Scientist: A tryptophan on a strand of our target, a DUF6984 domain-containing protein from Bacteroides, lies where two helices of a 78-residue minibinder meet it.

The target is: MRHPTALEIQLLEELICRSHNTFPLNWKSNLLVSDLSDGGMGSLALHPHGIDDYKEHHWGSQASDCLFDDIDGITVVASLYLDEKGELYELDIWKTNWNPLIDIPITYRDV

The starting binder is: LTELEKAILNLANEMKKILGSGFKTYKVGELFDEAGVAVNDLSHVKKVLERFLSAGYSPKDDREKIKKDFVEILKELQ

Folding the sequences together gives this model.
């Protein structure tokens, strides 16, 4: 587990805003993340309580999604998932040419 | 997104509803590779999605069996 980067937090903040879900005001300070094995796409397991219990929870729902362009111009889909209790669970990143993600930008748009 | 990309995303999202934990969009590409089928044909992706939905899978079903079935669907419909 690690602290999310500033750009990961910014992307998650955007996805939370789009989701119309309410999360604790301090979600940023408690959040840890783990890289998922997905060919370098940048998908994350989310640990909203700072505890590595991702495998003890189940996918519940998709809260939101957005698009962004990687710095090579390739469109990327980012999706926020919640667990069975409605808590932050997973960030799924899909770069549409199946190559590794280079960087997360600060500008996002609707799917 | 191109129509192909939308279809891939739709397929991945429907598969995730069934396969759940640990099934990321990237995994769809891995299953196509396992089947030896390129993920480049809109009509094929749509047929595969239609077949997947018609199978009536449940989150309670064996996940590894579902993935094996999906690989066979990919080969069959190419």
């Amino acid at each position: 587990m690690r602290h999310p980067t500033a750009l990961e937090i910014q992307l998650l903040e955007e996805l939370i805003c789009r989701s119309h879900n309410t999360f604790p005001l301090n979600w940023k300070s408690n959040l840890l993340v783990s890289d998922l094995s997905d060919g370098g796409m940048g998908s994350l397991a989310l640990h909203p309580h700072g505890i590595d219990d991702y495998k003890e929870h189940h996918w519940g729902s998709q809260a939101s999604d957005c698009l962004f362009d990687d710095i090579d111009g390739i469109t990327v889909v980012a999706s926020l998932y919640l667990d069975e209790k409605g808590e932050l669970y997973e960030l799924d990143i899909w770069k549409t040419n199946w190559n590794p993600l280079i960087d997360i930008p600060i500008t996002y748009r609707d799917v | 997104l191109t129509e192909l990309e939308k279809a891939i995303l739709n397929l991945a999202n429907e598969m995730k509803k069934i396969l759940g934990s640990g099934f990321k969009t990237y995994k769809v590409g891995e299953l196509f590779d396992e089947a030896g089928v390129a993920v480049n044909d809109l009509s094929h992706v749509k047929k595969v999605l239609e077949r997947f939905l018609s199978a009536g899978y449940s989150p309670k079903d064996d996940r590894e069996k579902i993935k094996k079935d999906f690989v066979e669907i990919l080969k069959e419909l190419q």

Colleague: Every structure and change in binding here is computed, not measured. Each round edits the parent, the best binder so far, and only improvements carry forward.

Scientist: Does the variant with T25W and G29V bind more tightly than the start?

Colleague: No, far less tightly, as predicted. Binder Thr25 rests on that tryptophan, target Trp94, and hydrogen-bonds to target Asp92 through both backbone and side chain. Its replacement touches more of the target but loses the backbone bond, perhaps because of its bulk. Binder Val29, now against target Trp98, may share the blame.

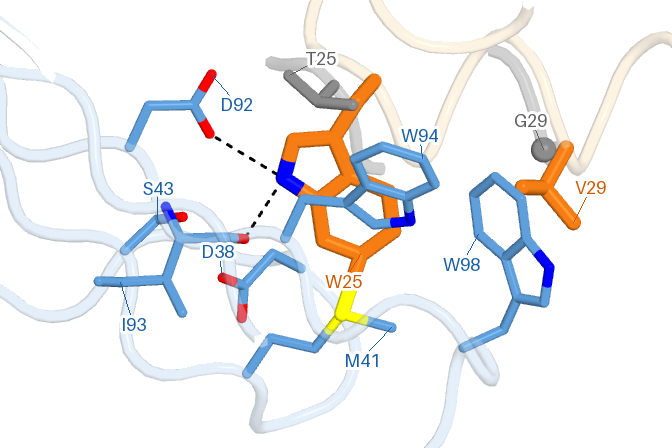
T25W and G29V near target Asp92, Trp94 and Trp98, with old side chains gray, new ones orange and target residues blue. In every panel, a dashed line is a polar contact in that particular model; the text counts only contacts that most of the models share.

Scientist: Is binding worse or better with L1V, E5Y and T25Y?

Colleague: Far worse in the prediction. The original residues cover target Leu67, Val77, Asp92, Trp94 and Thr96. The variant cannot be placed reliably, so no new contacts explain the loss, though binder position 25 again carries a large ring.

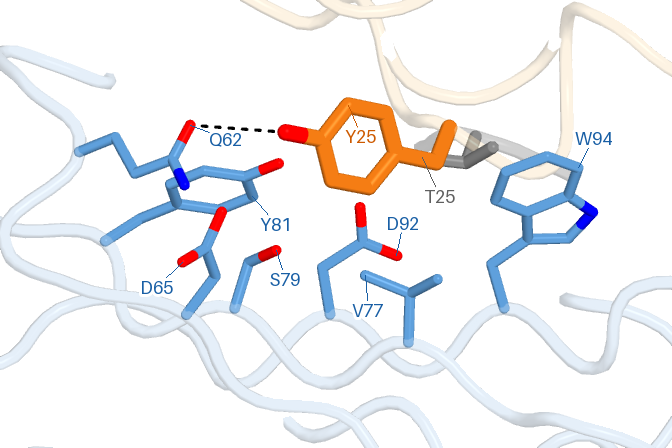
T25Y with target Tyr81, Asp92 and Trp94.

Scientist: Which way does K6R move binding?

Colleague: Neither way appreciably, as modelled. Binder Lys6 has no lasting contact, and arginine only grazes target Val111.

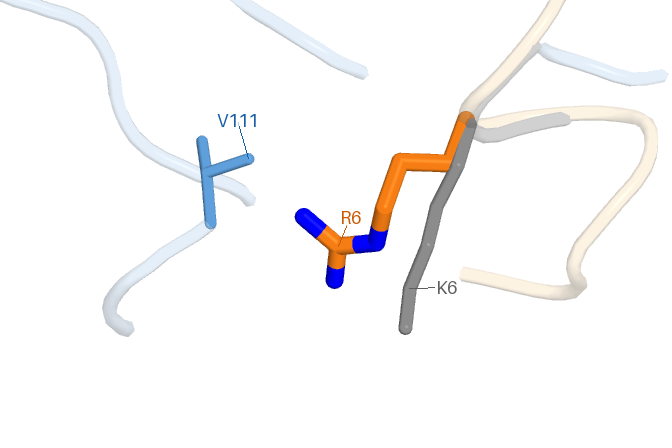
K6R with target Val111.

Scientist: Do I8M, Y26R and G29L leave less affinity?

Colleague: Yes, less is expected. Binder Met8 keeps isoleucine's partners, and Leu29 meets target Trp98. Binder Arg26 bonds to that tryptophan's backbone but gives up tyrosine's packing on target Gly39 and Met41, while binder Val39 leaves the tryptophan. Lost packing may be the cost, but no edit is isolated.

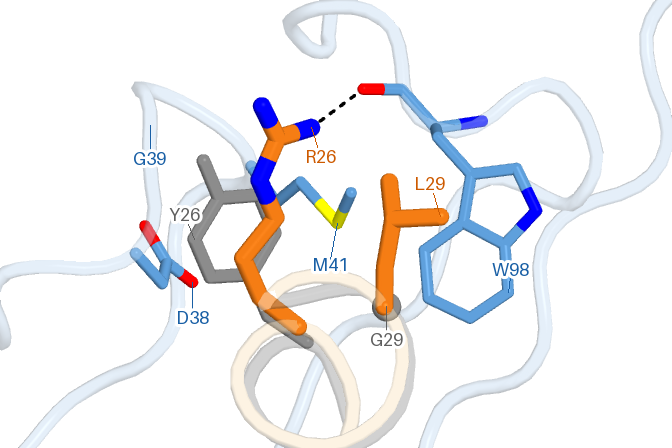
Y26R and G29L with target Asp38, Gly39, Met41 and Trp98.

Scientist: Do K6R, G29K and I73M tighten binding?

Colleague: Yes, predicted binding tightens, making this the parent. Binder Lys29 lies against target Trp98, which glycine hardly reaches, and binder Tyr26 joins it. Lysine's long hydrocarbon stem suits an aromatic face. Since K6R alone is neutral and binder Met73 has no steady target contact, G29K is the likeliest cause, though unproven.

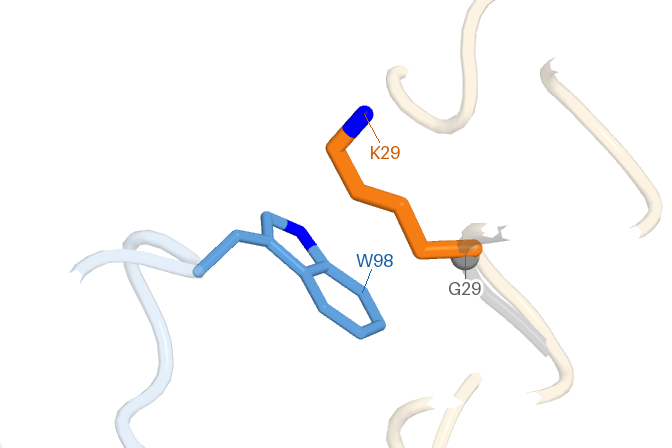
G29K with target Trp98.

Scientist: Are we worse or better off with R6E, K16E and Y26F?

Colleague: Computed binding is much worse. Binder Lys16 forms salt bridges with target Glu90 and Asp92, whereas glutamate puts a negative charge beside Glu90, probably repelling it. Binder Phe26 also loses target Met41 and Trp98, and binder Thr25 loses its bonds to Asp92, so several things may contribute.

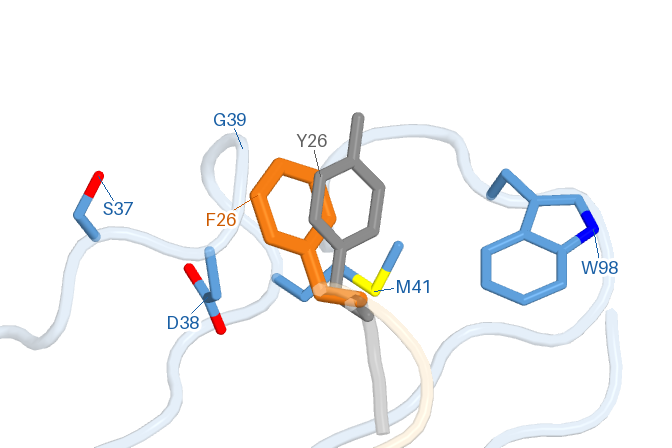
Y26F with target Asp38, Gly39, Met41 and Trp98.

Scientist: In which direction do L9P, K16R and F23A take binding?

Colleague: Downward, by prediction. Binder Pro9 loses target Val77, and proline tends to disrupt helices. Binder Arg16 keeps the salt bridge to target Asp92 but not Glu90, and binder Ala23 loses a faint touch on that glutamate. New hydrogen bonds elsewhere apparently don't compensate.

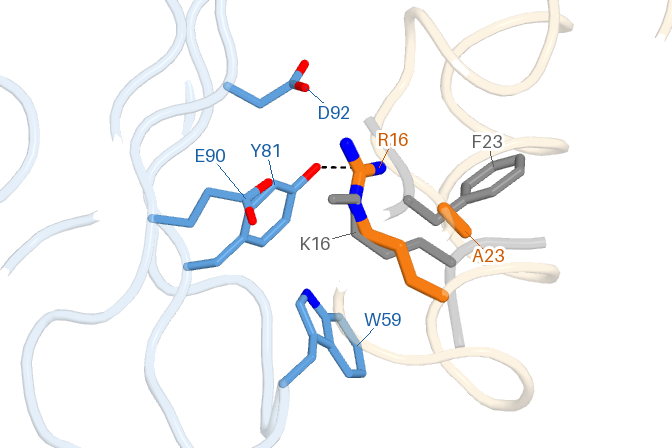
K16R and F23A with target Trp59, Tyr81, Glu90 and Asp92.

Scientist: Does the K24V variant retain less affinity than the parent?

Colleague: No, it is predicted to hold more, and it becomes the parent. Lysine lies against target Leu36 and Asp38; valine instead settles on Ser43, Glu90 and Asp92. Binder Gly22 gains backbone hydrogen bonds to target Tyr54 and Glu90, and binder Asn13 bonds to target Tyr81. A short, branched side chain seems to seat this binder loop better, even among acidic neighbours.

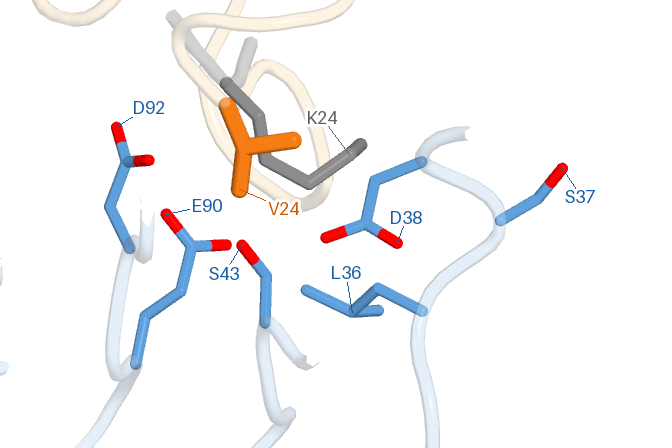
K24V with target Leu36, Asp38, Ser43, Glu90 and Asp92.

Scientist: Is binding tighter with K17W and S21V?

Colleague: No, it is modelled as far weaker. Binder Lys17 rests on target Trp59, and binder Ser21 on target Tyr54 and Tyr89. Their replacements merely brush Trp59 and Tyr54, and binder Gly22 loses its bond to the latter. Greasier side chains don't automatically fit an aromatic patch.

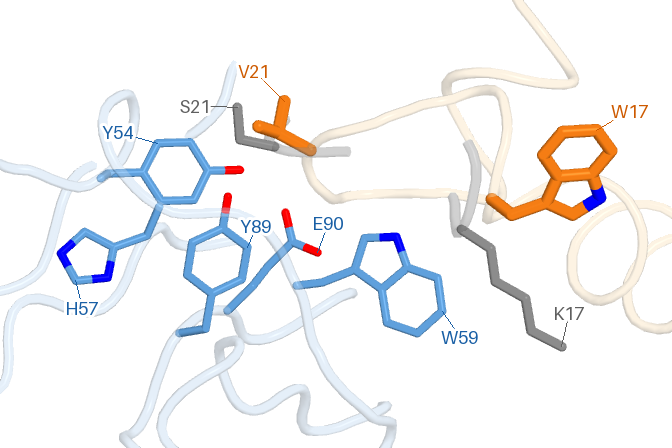
S21V and K17W with target Tyr54, Trp59 and Tyr89.

Scientist: Is binding worse or better with R6D and Y26A?

Colleague: Neither, in the prediction, so the parent stays. Binder position 6 loses only a glancing contact. Binder Ala26 lets go of target Gly39 and Trp98 but keeps Asp38 and Met41, suggesting the ring is dispensable.

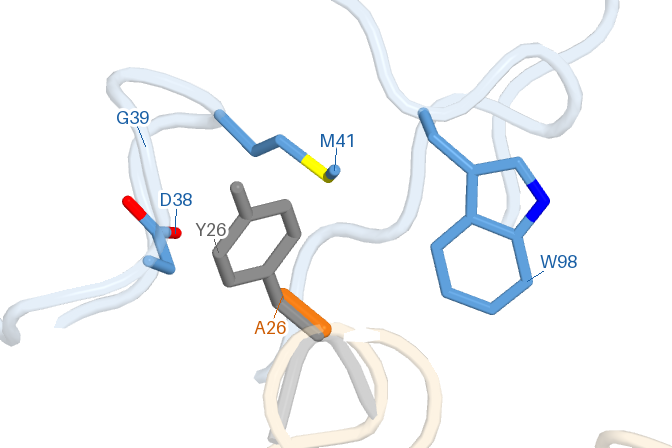
Y26A with target Asp38, Gly39, Met41 and Trp98.

Scientist: Does V39P shift binding up or down?

Colleague: No real shift is computed. In this binder loop, proline leans on target Trp98 as valine does, and both are compact and nonpolar.

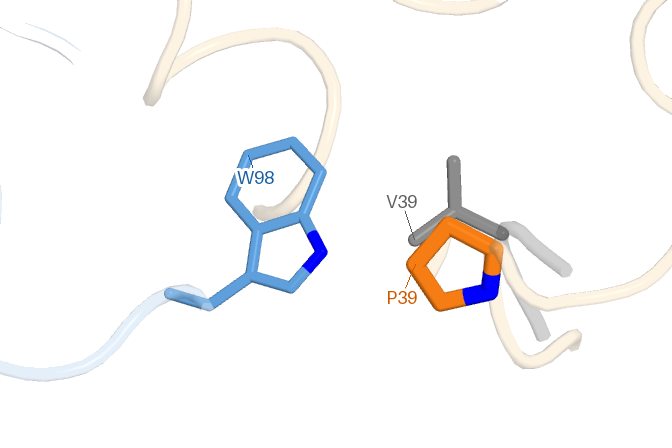
V39P with target Trp98.

Scientist: Is affinity lower with L1V and S21P?

Colleague: No, expected affinity rises, and both edits carry forward. Binder Val1 keeps target Leu67 but loses Val77. Binder Pro21 stays on target Tyr54 and trades Tyr89 for Lys55. Proline may stiffen the loop in a useful shape, although this round cannot separate the edits.

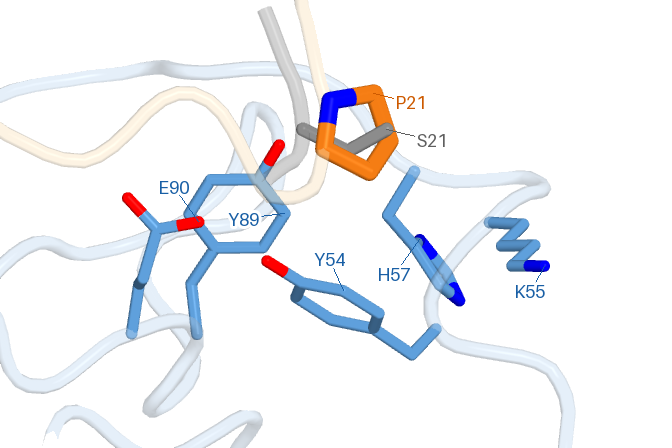
S21P with target Tyr54, Lys55 and Tyr89.

Scientist: Does the V24T variant bind more tightly?

Colleague: No, about as tightly, as modelled. Threonine keeps target Ser43 and exchanges Glu90 and Asp92 for Leu36. It resembles valine in shape, which may matter more here than polarity.

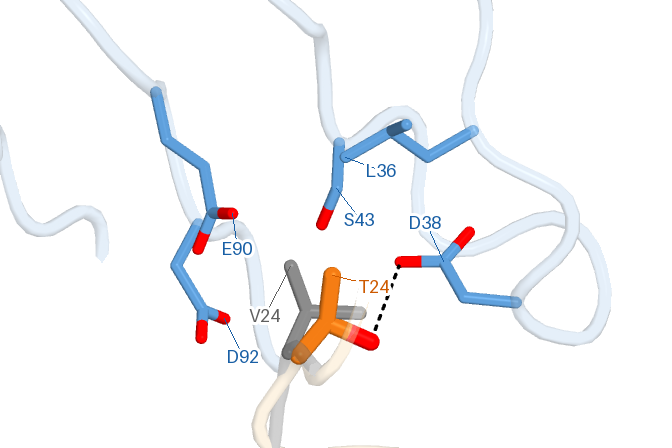
V24T with target Leu36, Ser43, Glu90 and Asp92.

Scientist: Does N13E make binding worse or better?

Colleague: Neither; predicted binding holds level. Glutamate preserves asparagine's hydrogen bond to target Tyr81, and its added packing there brings no evident benefit.

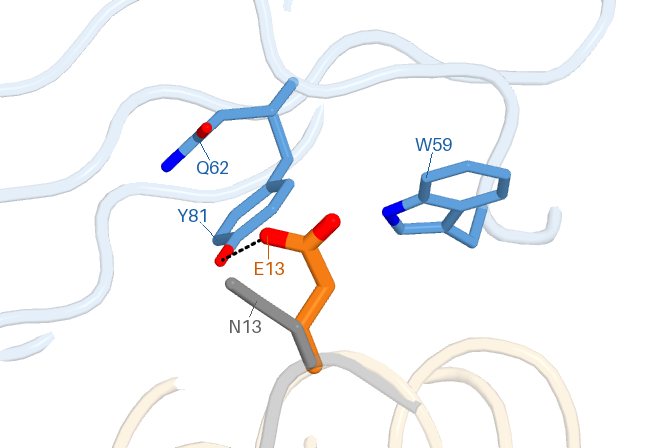
N13E with target Trp59, Gln62 and Tyr81.

Scientist: Which way does binding go with K16F?

Colleague: It is computed to stay about level. Phenylalanine forfeits the salt bridges but keeps target Trp59 and Tyr81 and adds packing against Tyr89 and Glu90. Aromatic contact plausibly makes up for the lost charge pairing.

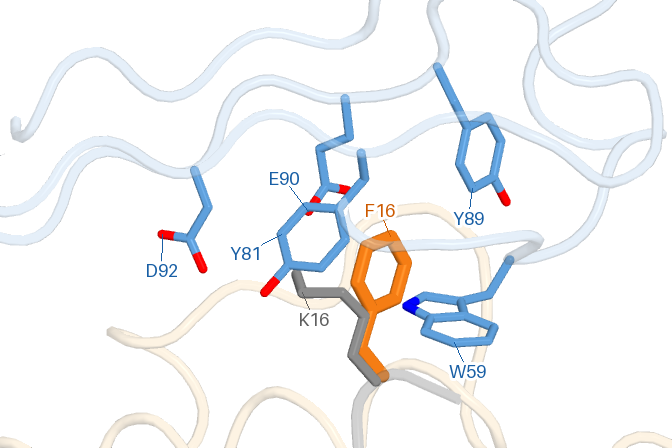
K16F with target Trp59, Tyr81, Tyr89, Glu90 and Asp92.

Scientist: Do I8Y and P21Y cost affinity?

Colleague: Yes, predicted affinity falls. Binder Tyr8 still meets target Trp94 and Trp98, while binder Tyr21 keeps target Tyr54 and Lys55 and adds a backbone bond to Tyr89. These contacts don't explain the decline.

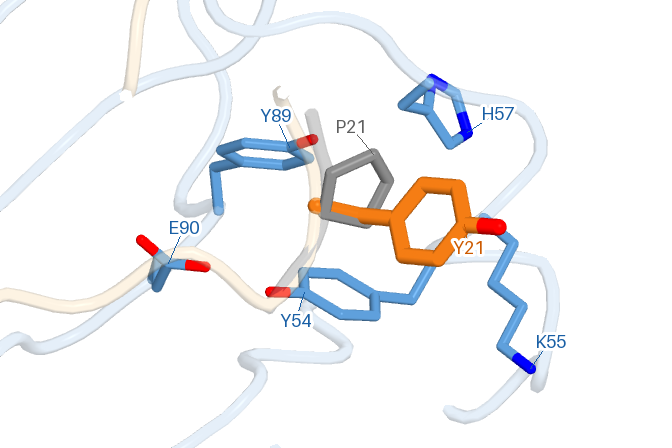
P21Y with target Tyr54, Lys55 and Tyr89.

Scientist: Do K27R and K29F give a tighter hold?

Colleague: No, much the same hold is expected. Binder Arg27 keeps lysine's bond to the backbone of target Ser37 and also reaches that of Leu36. Binder Phe29 covers target Trp98 as lysine does, so that contact seems not to need a charge.

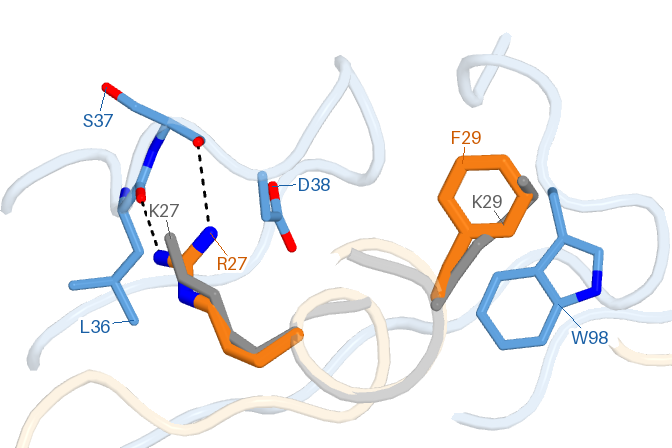
K27R and K29F with target Leu36, Ser37 and Trp98.

Scientist: Is binding worse or better with G22K and K29L?

Colleague: Worse, as predicted. Binder Lys22 touches target Leu36 and keeps the backbone bond to Tyr54, but not to Glu90. Binder Leu29 stays on target Trp98, while binder Tyr26 leaves it and Pro21 slips off target Lys55. The loop may need glycine's flexibility, though the leucine could also be responsible.

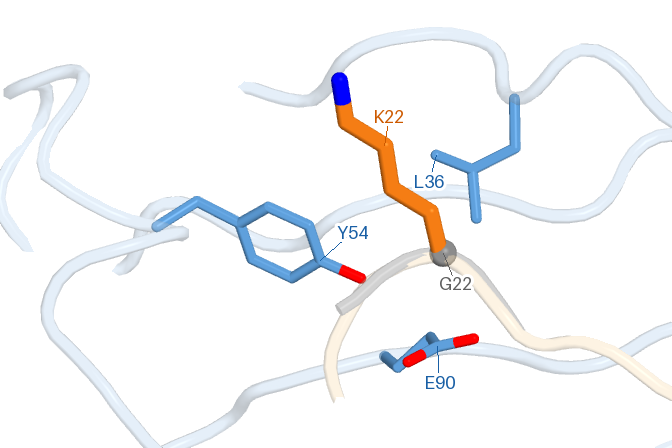
G22K with target Leu36, Tyr54 and Glu90.

Scientist: Which design is best overall?

Colleague: The one carrying L1V, K6R, S21P, K24V, G29K and I73M. It is predicted to bind far better than the start, with a confidently modelled interface.

Its sequence is: VTELERAILNLANEMKKILGPGFVTYKVKELFDEAGVAVNDLSHVKKVLERFLSAGYSPKDDREKIKKDFVEMLKELQ

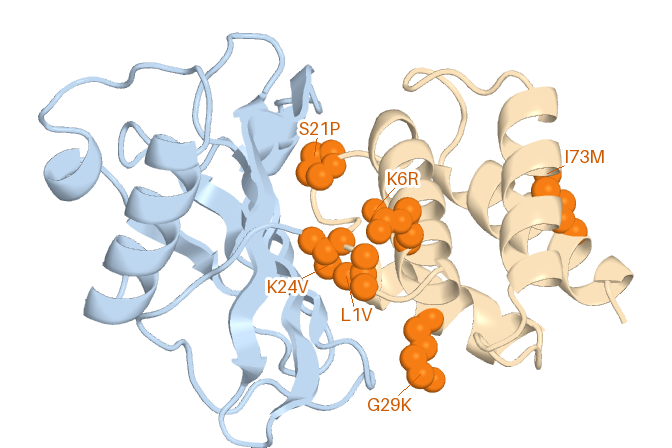
The final complex, with the target pale blue, the binder pale orange and side chains that differ from the start as orange spheres.

Scientist: So what does this target want from a binder?

Colleague: The predictions favor covering target Trp94 with binder Ile8, Leu9 and Thr25, the threonine also bonding to target Asp92. Target Trp98 accepts lysine or phenylalanine at binder position 29. Binder position 16 can use lysine for salt bridges or phenylalanine for packing. In the binder's loop, they favor Pro21, Gly22 with its backbone bonds, and a short, branched residue at 24, where valine gives the only gain traced to a single edit. Binder positions 6, 13, 27 and 39 tolerate the changes tried, and 26 accepts alanine.

They disfavor large rings at binder position 25, negative charge at 16, proline within the first helix, and replacing Gly22, as well as K17W with S21V and I8Y with P21Y. Each warning comes from combined edits, so it remains an inference.